Client: The target is a DUF551 domain-containing protein from Acinetobacter: MSEWISVKDQLPDDGEKVLVFILDTIACAEKDKVFGFIDVLTGEALRSDLITHWRPQVEPPKPKNLIDSFIADGGFDKAINEVK

The starting antibody Fv, numbered sequentially along each chain, is: VH: QVQLQQSDAELVKPGASVKISCKASGYDFTSNLIHWAKQKPEQGLEWIGYIHYGNGTTKYNEKFKGKATLTADKSSSTAYMQLNSLTSEDSAVYFCKRINEDHWGQGTTLTVSS VL: DIQMTQSPASLSVSVGETVTITCRASENIYIDLAWYQQKQGKSPQLLVYAANNLDDGVPSRFSGSGSGTQYSLKINSLQSEDFGSYYCQHYTSVPYTFGGGTRLEIK

Backbone model:
């Protein structure tokens, strides 16, 4: 993943979901032309003066490979792999 | 381009309820937020609230709690605002607005007449 | 709630004049402020966001300024298409209130 990007250097594209650095913490936000950064969960605009950096969203957790293994091998013999 | 199409003008009696719709069309995967505003003739705009139709989160201007109820149907990309216990003070044009690139609906005129 | 006091409520001016519209917030809004233009019978349209950023396609005769609690929209060398109503809106915290509006008319 890329490092943090200063809002003074570059802004994400409008509509992009990103992580923002705000008041020594991190929030998930969506870039909006007018409101700047919108908190993804609450929908509220985050104060623009408090946001200094952003970065691309991290990858979400992937589905367990055990399910894919089940499909490939046709059975439950691979269930113990899911415990890792 | 994203467009917001609002339901047709309504003429209703005091005490009734009305449900105004706001349907998003076009390619839009970037925002799930719809804001609502009220504009009475010769008066300014009042912010009513918003709804996130992906997760159902709502926020209301306290002035409109109990008057307005915001709901949404993600499958049809349609947001709704129900206005209850209508009085002549509710006669206005109501706008929906999608976040990103300043997309406003065309407005829905509500006339509450005895 | 943050109150937005917009002035003047109306203006009668001639083409070519310079107009300044102001919004005062009851508390700091940290430049989280937009300006909208509304033609009669139409939906509002964005002019300025974040106090001083012009939306794409907005003529450079429009400019926004301000910080803290005091904000202004200036229209230099007013054109006939600039007549209509103007509103500010803050988005610092809910409710995202609008100013009372300014009706700009041809003298």
């Amino acid at each position: 993943m890329s490092e943090w990007i200063s809002v003074k250097d570059q802004l994400p594209d409008d509509g992009e979901k990103v992580l923002v650095f705000i008041l020594d913490t991190i929030a998930c936000a969506e870039k909006d032309k007018v409101f700047g950064f919108i908190d993804v969960l609450t929908g509220e605009a985050l104060r623009s003066d408090l946001i200094t950096h952003w970065r691309p969203q991290v990858e979400p957790p992937k589905p367990k490979n055990l399910i894919d293994s089940f499909i490939a091998d046709g059975g439950f013999d691979k269930a113990i792999n899911e415990v890792k | 381009q994203v467009q917001l199409q609002q339901s047709d003008a309504e003429l209703v009696k005091p005490g009734a309820s009305v449900k105004i719709s706001c349907k998003a069309s076009g390619y839009d995967f970037t925002s799930n937020l719809i804001h609502w505003a009220k504009q009475k003739p010769e008066q300014g705009l009042e912010w009513i609230g918003y709804i996130h139709y992906g997760n159902g989160t709502t926020k209301y201007n306290e002035k409109f709690k109990g008057k307005a109820t915001l709901t949404a149907d993600k499958s049809s990309s349609t947001a709704y605002m129900q206005l209850n216990s209508l009085t002549s003070e509710d006669s206005a044009v109501y706008f929906c607005k999608r976040i990103n690139e300043d997309h406003w609906g065309q407005g829905t005129t509500l006339t509450v007449s005895s | 709630d943050i109150q937005m006091t917009q002035s003047p409520a109306s203006l009668s001016v001639s083409v070519g004049e310079t107009v300044t519209i102001t919004c005062r917030a009851s508390e700091n809004i940290y430049i989280d402020l937009a300006w909208y233009q509304q033609k009669q019978g139409k939906s509002p349209q964005l002019l300025v966001y974040a106090a001083n950023n012009l939306d794409d396609g907005v003529p450079s005769r429009f400019s926004g300024s301000g910080s803290g609690t005091q904000y202004s929209l200036k229209i230099n060398s007013l054109q006939s298409e600039d007549f209509g109503s103007y509103y500010c809106q803050h988005y610092t915290s809910v409710p995202y209130t609008f100013g009372g509006g300014t009706r700009l008319e041809i003298k």

What is the site like?

Consultant: It is mostly loops, where the target's hydrophobic Val34 and Phe35, with Ile38 on a strand, lie among its charged Asp32, Lys33, Glu44 and Arg47. Every structure and outcome here comes from computation rather than measurement.

Client: Each trial starts from the incumbent, the best design so far. Do heavy Thr30 to Val, Tyr50 to Ile, Ile99 to Val and Asn100 to Gly weaken binding?

Consultant: Yes, they are predicted to. In CDR-H2, heavy Tyr50 lies against target Thr42 through Glu44 and hydrogen-bonds to that backbone, which Ile hardly reaches. In CDR-H3, heavy Val99 keeps its contacts, but Gly100 loses the bond to target Glu30. The missing hydrogen bonds probably contribute.

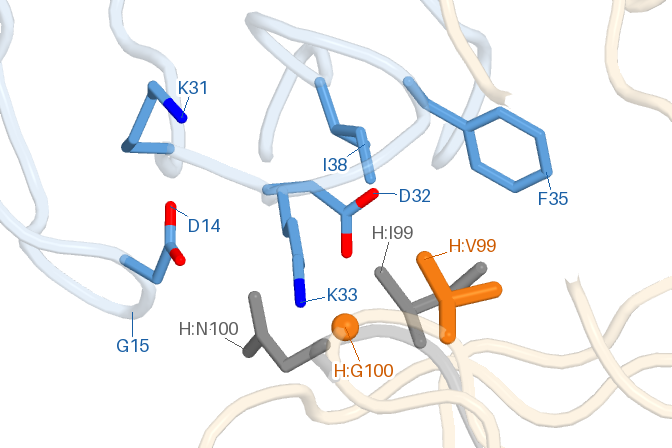
Heavy Asn100 to Gly and Ile99 to Val near target Asp32 and Phe35, with old side chains gray, new ones orange and target residues blue. Throughout, dashed lines are the polar contacts of just the one model drawn; the text counts only contacts that most of the models share.

Client: Are heavy Phe29 to Gly and Ile99 to Phe, with light Tyr30 to Asn and Thr92 to Ser, likely to harm binding?

Consultant: Yes, they are predicted to be very harmful. No reliable pose emerges. Light Tyr30 and Thr92 both rest on target Arg47 in the incumbent, so smaller residues may leave it uncovered, while glycine may loosen CDR-H1.

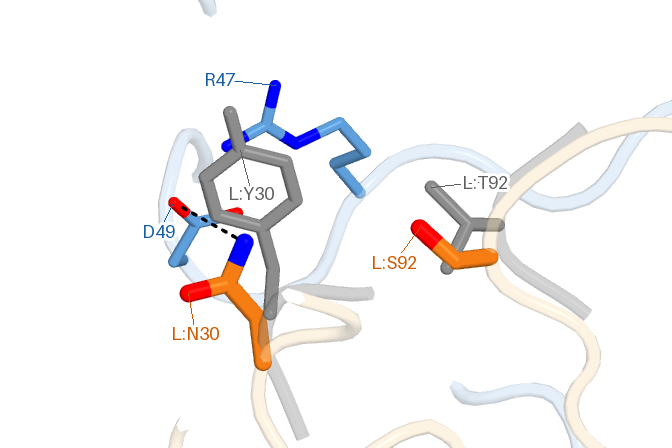
Light Tyr30 to Asn and Thr92 to Ser near target Arg47 and Asp49.

Client: With heavy Thr30 to His, plus light Tyr91 to Phe and Thr92 to Glu, would binding get stronger?

Consultant: No, it is expected to weaken greatly. The placement is uncertain, but Phe lacks the hydroxyl that lets light Tyr91, in CDR-L3, bond to the backbone of target Val34. Any of the three could be responsible.

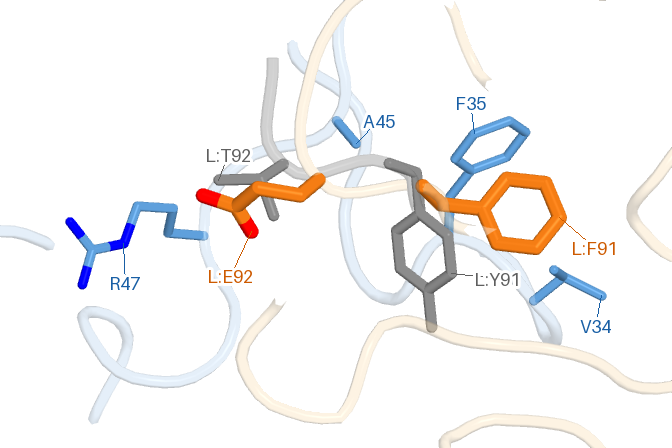
Light Tyr91 to Phe and Thr92 to Glu near target Val34, Phe35 and Arg47.

Client: Tell me if heavy Ser31 to Pro, His35 to Ile and Tyr50 to Lys, with light Tyr49 to Asn, compromise binding.

Consultant: Yes, predicted binding is compromised. Heavy Lys50 bonds to the backbone of target Gly43 but lacks the ring's broad packing, and heavy Thr57 releases target Leu41 and Thr42. New bonds from light Asn49 to the backbone of target Lys33 and Val34 apparently cannot compensate.

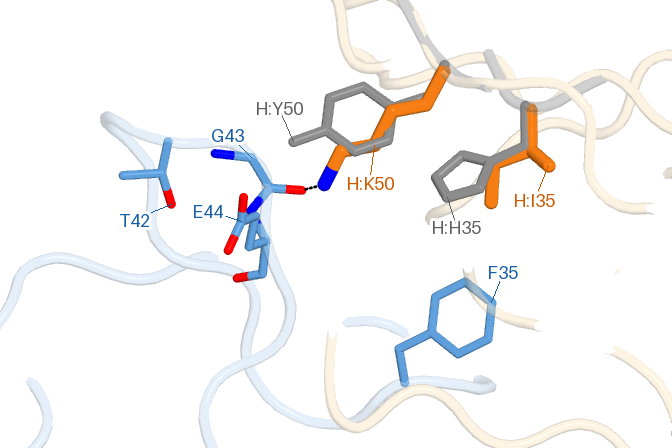
Heavy Tyr50 to Lys and His35 to Ile near target Phe35 and Gly43, with the old binder laid onto the new pose.

Client: Does light Tyr96 to Trp alone weaken binding?

Consultant: Yes, severely in the prediction. Light Tyr96, in CDR-L3, touches target Phe35 and bonds to the backbone of target Ala45. Trp yields no trustworthy pose; presumably its bulk or missing hydroxyl spoils that fit.

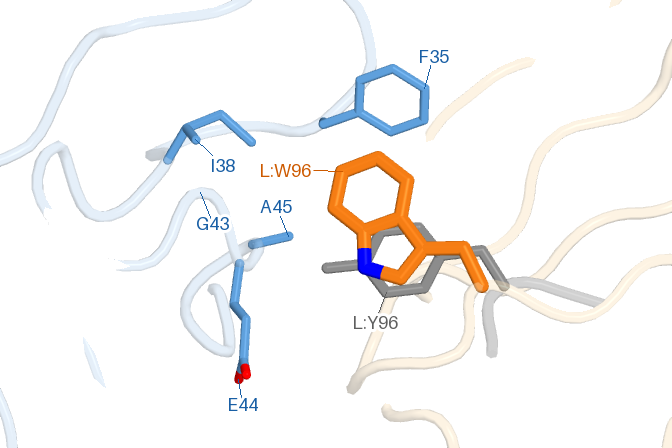
Light Tyr96 to Trp near target Phe35 and Ala45.

Client: Is harm likely from heavy Thr30 to Leu with light Tyr30 to Trp, Asp32 to Asn and Tyr49 to Leu?

Consultant: Yes, a large loss is predicted. The incumbent's light Tyr30 and Asp32 bond to target Ser48, and light Tyr49 covers target Lys33 and Val34. Both patches may suffer, though the new geometry is unresolved.

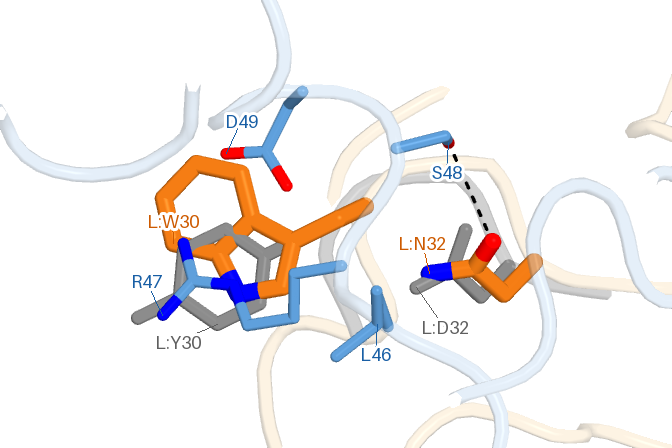
Light Tyr30 to Trp and Asp32 to Asn near target Arg47, Ser48 and Asp49.

Client: Would heavy Phe29 to Tyr and Tyr50 to Arg, with light Tyr30 to Trp and Tyr49 to Ser, strengthen binding?

Consultant: No, modelled binding weakens instead. Three tyrosines that touch the target go at once, plausibly costing packing, but there is no dependable pose to check.

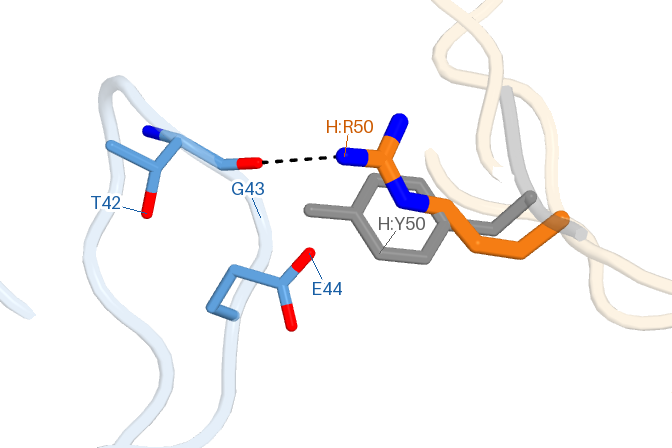
Heavy Tyr50 to Arg near target Thr42, Gly43 and Glu44.

Client: Tell me if heavy His52 to Asn, with light Asp32 to Gln and Thr92 to Val, compromises binding.

Consultant: It doesn't; predicted binding strengthens, and this becomes the incumbent. Light Gln32, longer and uncharged, bonds to the backbone of target Ser48 and may sit more comfortably near target Asp49. Yet heavy Asn52 makes no lasting contact, light Val92 only grazes target Ala45, and two hydrogen bonds vanish elsewhere, so the contacts explain little of the gain.

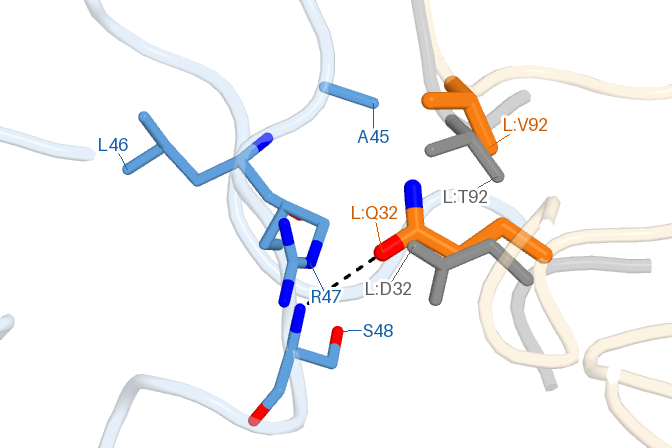
Light Asp32 to Gln and Thr92 to Val near target Ala45, Arg47 and Ser48.

Client: Does light Tyr30 to Lys weaken binding?

Consultant: Yes, computed binding falls sharply. This CDR-L1 ring lies against target Arg47 and Asp49. Lys gives no settled pose; it lacks a flat face and may repel the arginine.

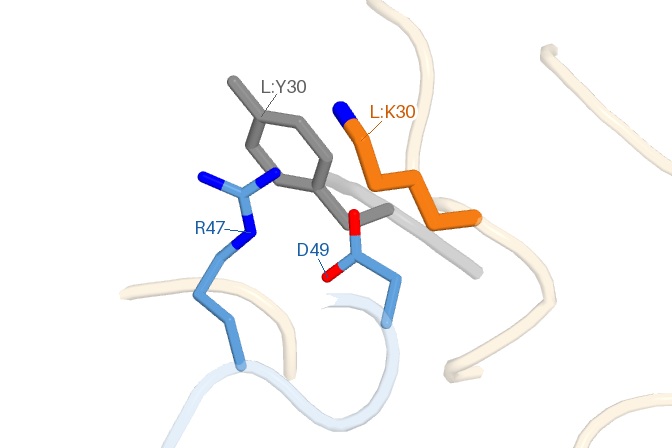
Light Tyr30 to Lys near target Arg47 and Asp49.

Client: Is heavy Ile99 to Arg likely to be harmful?

Consultant: Yes, very harmful by prediction. Ile nestles against target Asp32, Phe35 and Ile38. Arg cannot be placed reliably, and despite the nearby acid, a long charged side chain probably suits this largely hydrophobic spot poorly.

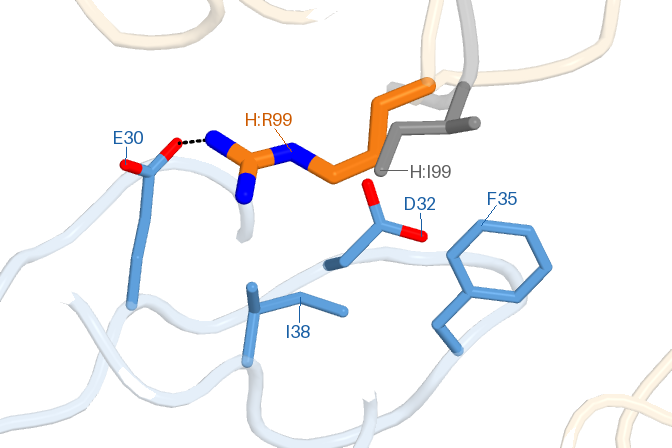
Heavy Ile99 to Arg near target Asp32, Phe35 and Ile38.

Client: If the binder carried heavy Ser31 to Asn and Leu33 to Asn, plus light Gln32 to Asn and Asp55 to Thr, would it bind more strongly?

Consultant: No, it is expected to bind far more weakly. Thr cannot keep light Asp55's salt bridge to target Lys33, and the shorter light Asn32 may miss target Ser48. Without a credible pose, the cause stays open.

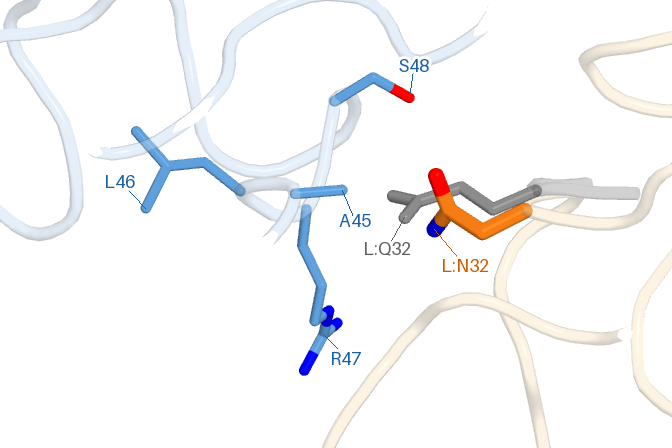
Light Gln32 to Asn near target Arg47 and Ser48.

Client: Tell me if heavy Asn55 to Asp, Thr57 to Asn, Ile99 to His and Asn100 to Pro compromise binding.

Consultant: Yes, modelled binding is badly compromised. His brings polarity beside target Phe35 and Ile38, and Pro cannot reproduce heavy Asn100's bond to target Glu30. The complex is too uncertain to single out one replacement.

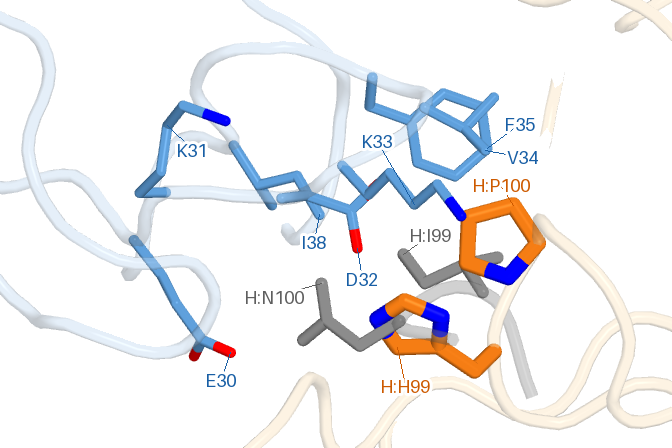
Heavy Ile99 to His and Asn100 to Pro near target Glu30, Asp32 and Phe35.

Client: Do heavy Leu33 to Asn, Gly54 to Arg, Ile99 to Phe and Glu101 to Lys weaken binding?

Consultant: No, they are predicted to strengthen it, giving a new incumbent. The pose shifts. Heavy Asn33, in CDR-H1, trades contact with target Ile38 for bonds to the backbone of target Thr42 and Gly43. Heavy Phe99 spreads across target Phe35, Ile38, Glu44 and Ala45, and the backbone of heavy Lys101 bonds to target Asp32. Heavy Arg54 reaches target Val40, although near the like charge of target Lys17. Heavy Asn33 and Phe99 each appear in an earlier losing trial, so context seems to matter.

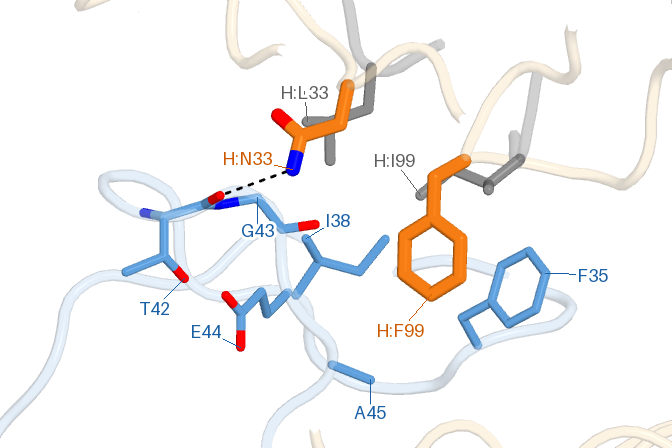
Heavy Ile99 to Phe and Leu33 to Asn near target Phe35, Thr42 and Gly43, with the old binder laid onto the new pose.

Client: Is heavy Tyr50 to Phe, with light Tyr30 to Glu, Tyr91 to Trp and Tyr96 to Val, likely to hurt?

Consultant: Yes, the predicted harm is large. No convincing pose remains. Heavy Tyr50 and light Tyr96 lose the hydroxyls that can bond to target Glu44 and Ala45, and light Glu30 may repel target Asp49.

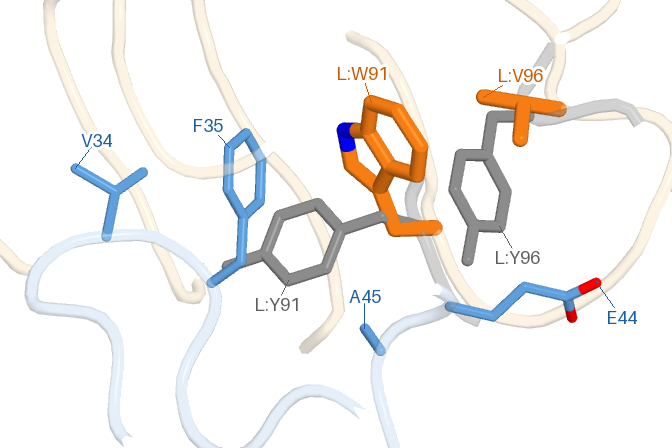
Light Tyr91 to Trp and Tyr96 to Val near target Phe35 and Ala45, with the variant laid onto the earlier pose.

Client: Would light Val92 to Leu make binding stronger?

Consultant: No, predicted binding becomes much weaker. Leu presses on target Arg47, which Val only brushes, and other contacts appear too. However, heavy Phe99 leaves target Glu44, and light Asp55 loses its salt bridge to target Lys33. The extra bulk may nudge the interface, though these changes hardly explain so large a drop.

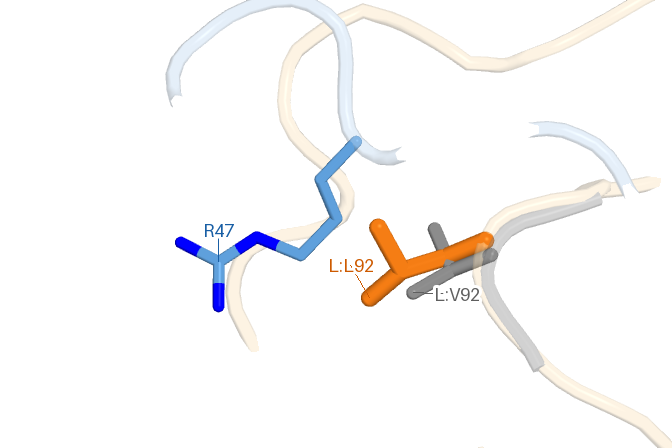
Light Val92 to Leu beside target Arg47.

Client: Tell me if heavy Asn100 to Pro alone compromises binding.

Consultant: It doesn't; computed binding strengthens, and the replacement is kept. Pro exchanges a hydrogen bond to target Asp32 for packing against target Asp32, Phe35 and Ile38. Heavy Lys101 gains salt bridges to target Asp14 and Asp32, while heavy Asn33 loses one bond. Proline may hold this version of CDR-H3 in a useful shape; its earlier losing trial has different neighbors.

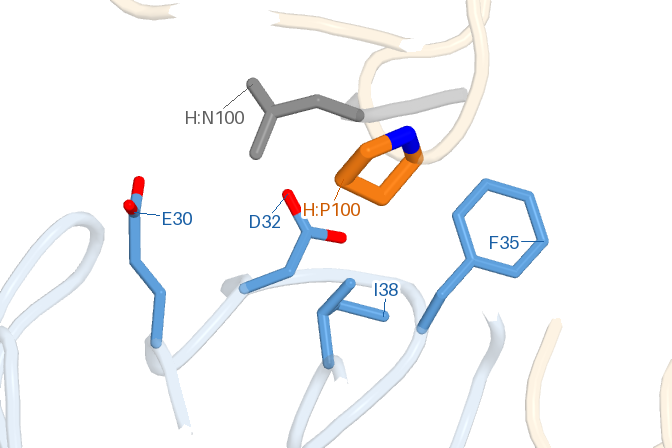
Heavy Asn100 to Pro near target Asp32, Phe35 and Ile38.

Client: Which design is best overall?

Consultant: This last incumbent, with a confidently modelled interface and predicted binding far better than the start's. It carries heavy Asn33, Asn52, Arg54, Phe99, Pro100 and Lys101, with light Gln32 and Val92: VH: QVQLQQSDAELVKPGASVKISCKASGYDFTSNNIHWAKQKPEQGLEWIGYINYRNGTTKYNEKFKGKATLTADKSSSTAYMQLNSLTSEDSAVYFCKRFPKDHWGQGTTLTVSS VL: DIQMTQSPASLSVSVGETVTITCRASENIYIQLAWYQQKQGKSPQLLVYAANNLDDGVPSRFSGSGSGTQYSLKINSLQSEDFGSYYCQHYVSVPYTFGGGTRLEIK

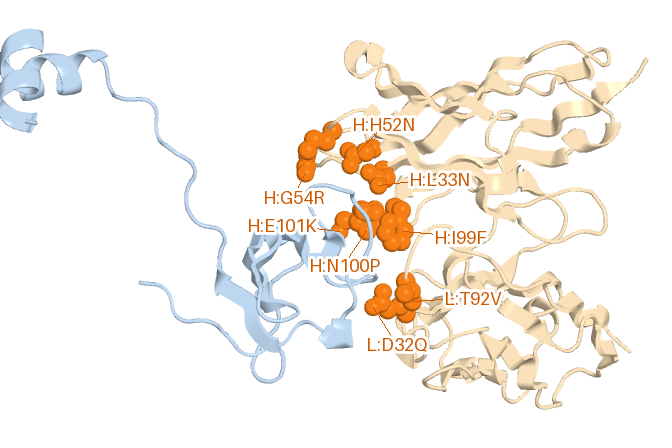
The final complex, with the target pale blue, the binder pale orange and side chains that differ from the start as orange spheres.

Client: What does this target want from a binder?

Consultant: The predictions favor rings around target Phe35, from heavy Phe99, heavy Pro100 and light Tyr91, with a positive heavy Lys101 reaching target Asp14 and Asp32. They favor hydrogen-bonding side chains along the target backbone from Leu41 to Ser48: heavy Asn33, Tyr50 and Asn52, and light Tyr96 and Gln32. Heavy Lys59 pairs with target Glu44, while aromatic light Tyr30 and compact light Val92 cover target Arg47.

Single replacements argue against Arg at heavy 99, Lys at light 30, Leu at light 92 and Trp at light 96. Heavy Tyr50 and light Tyr49 also look worth keeping, though that evidence comes only from combined replacements.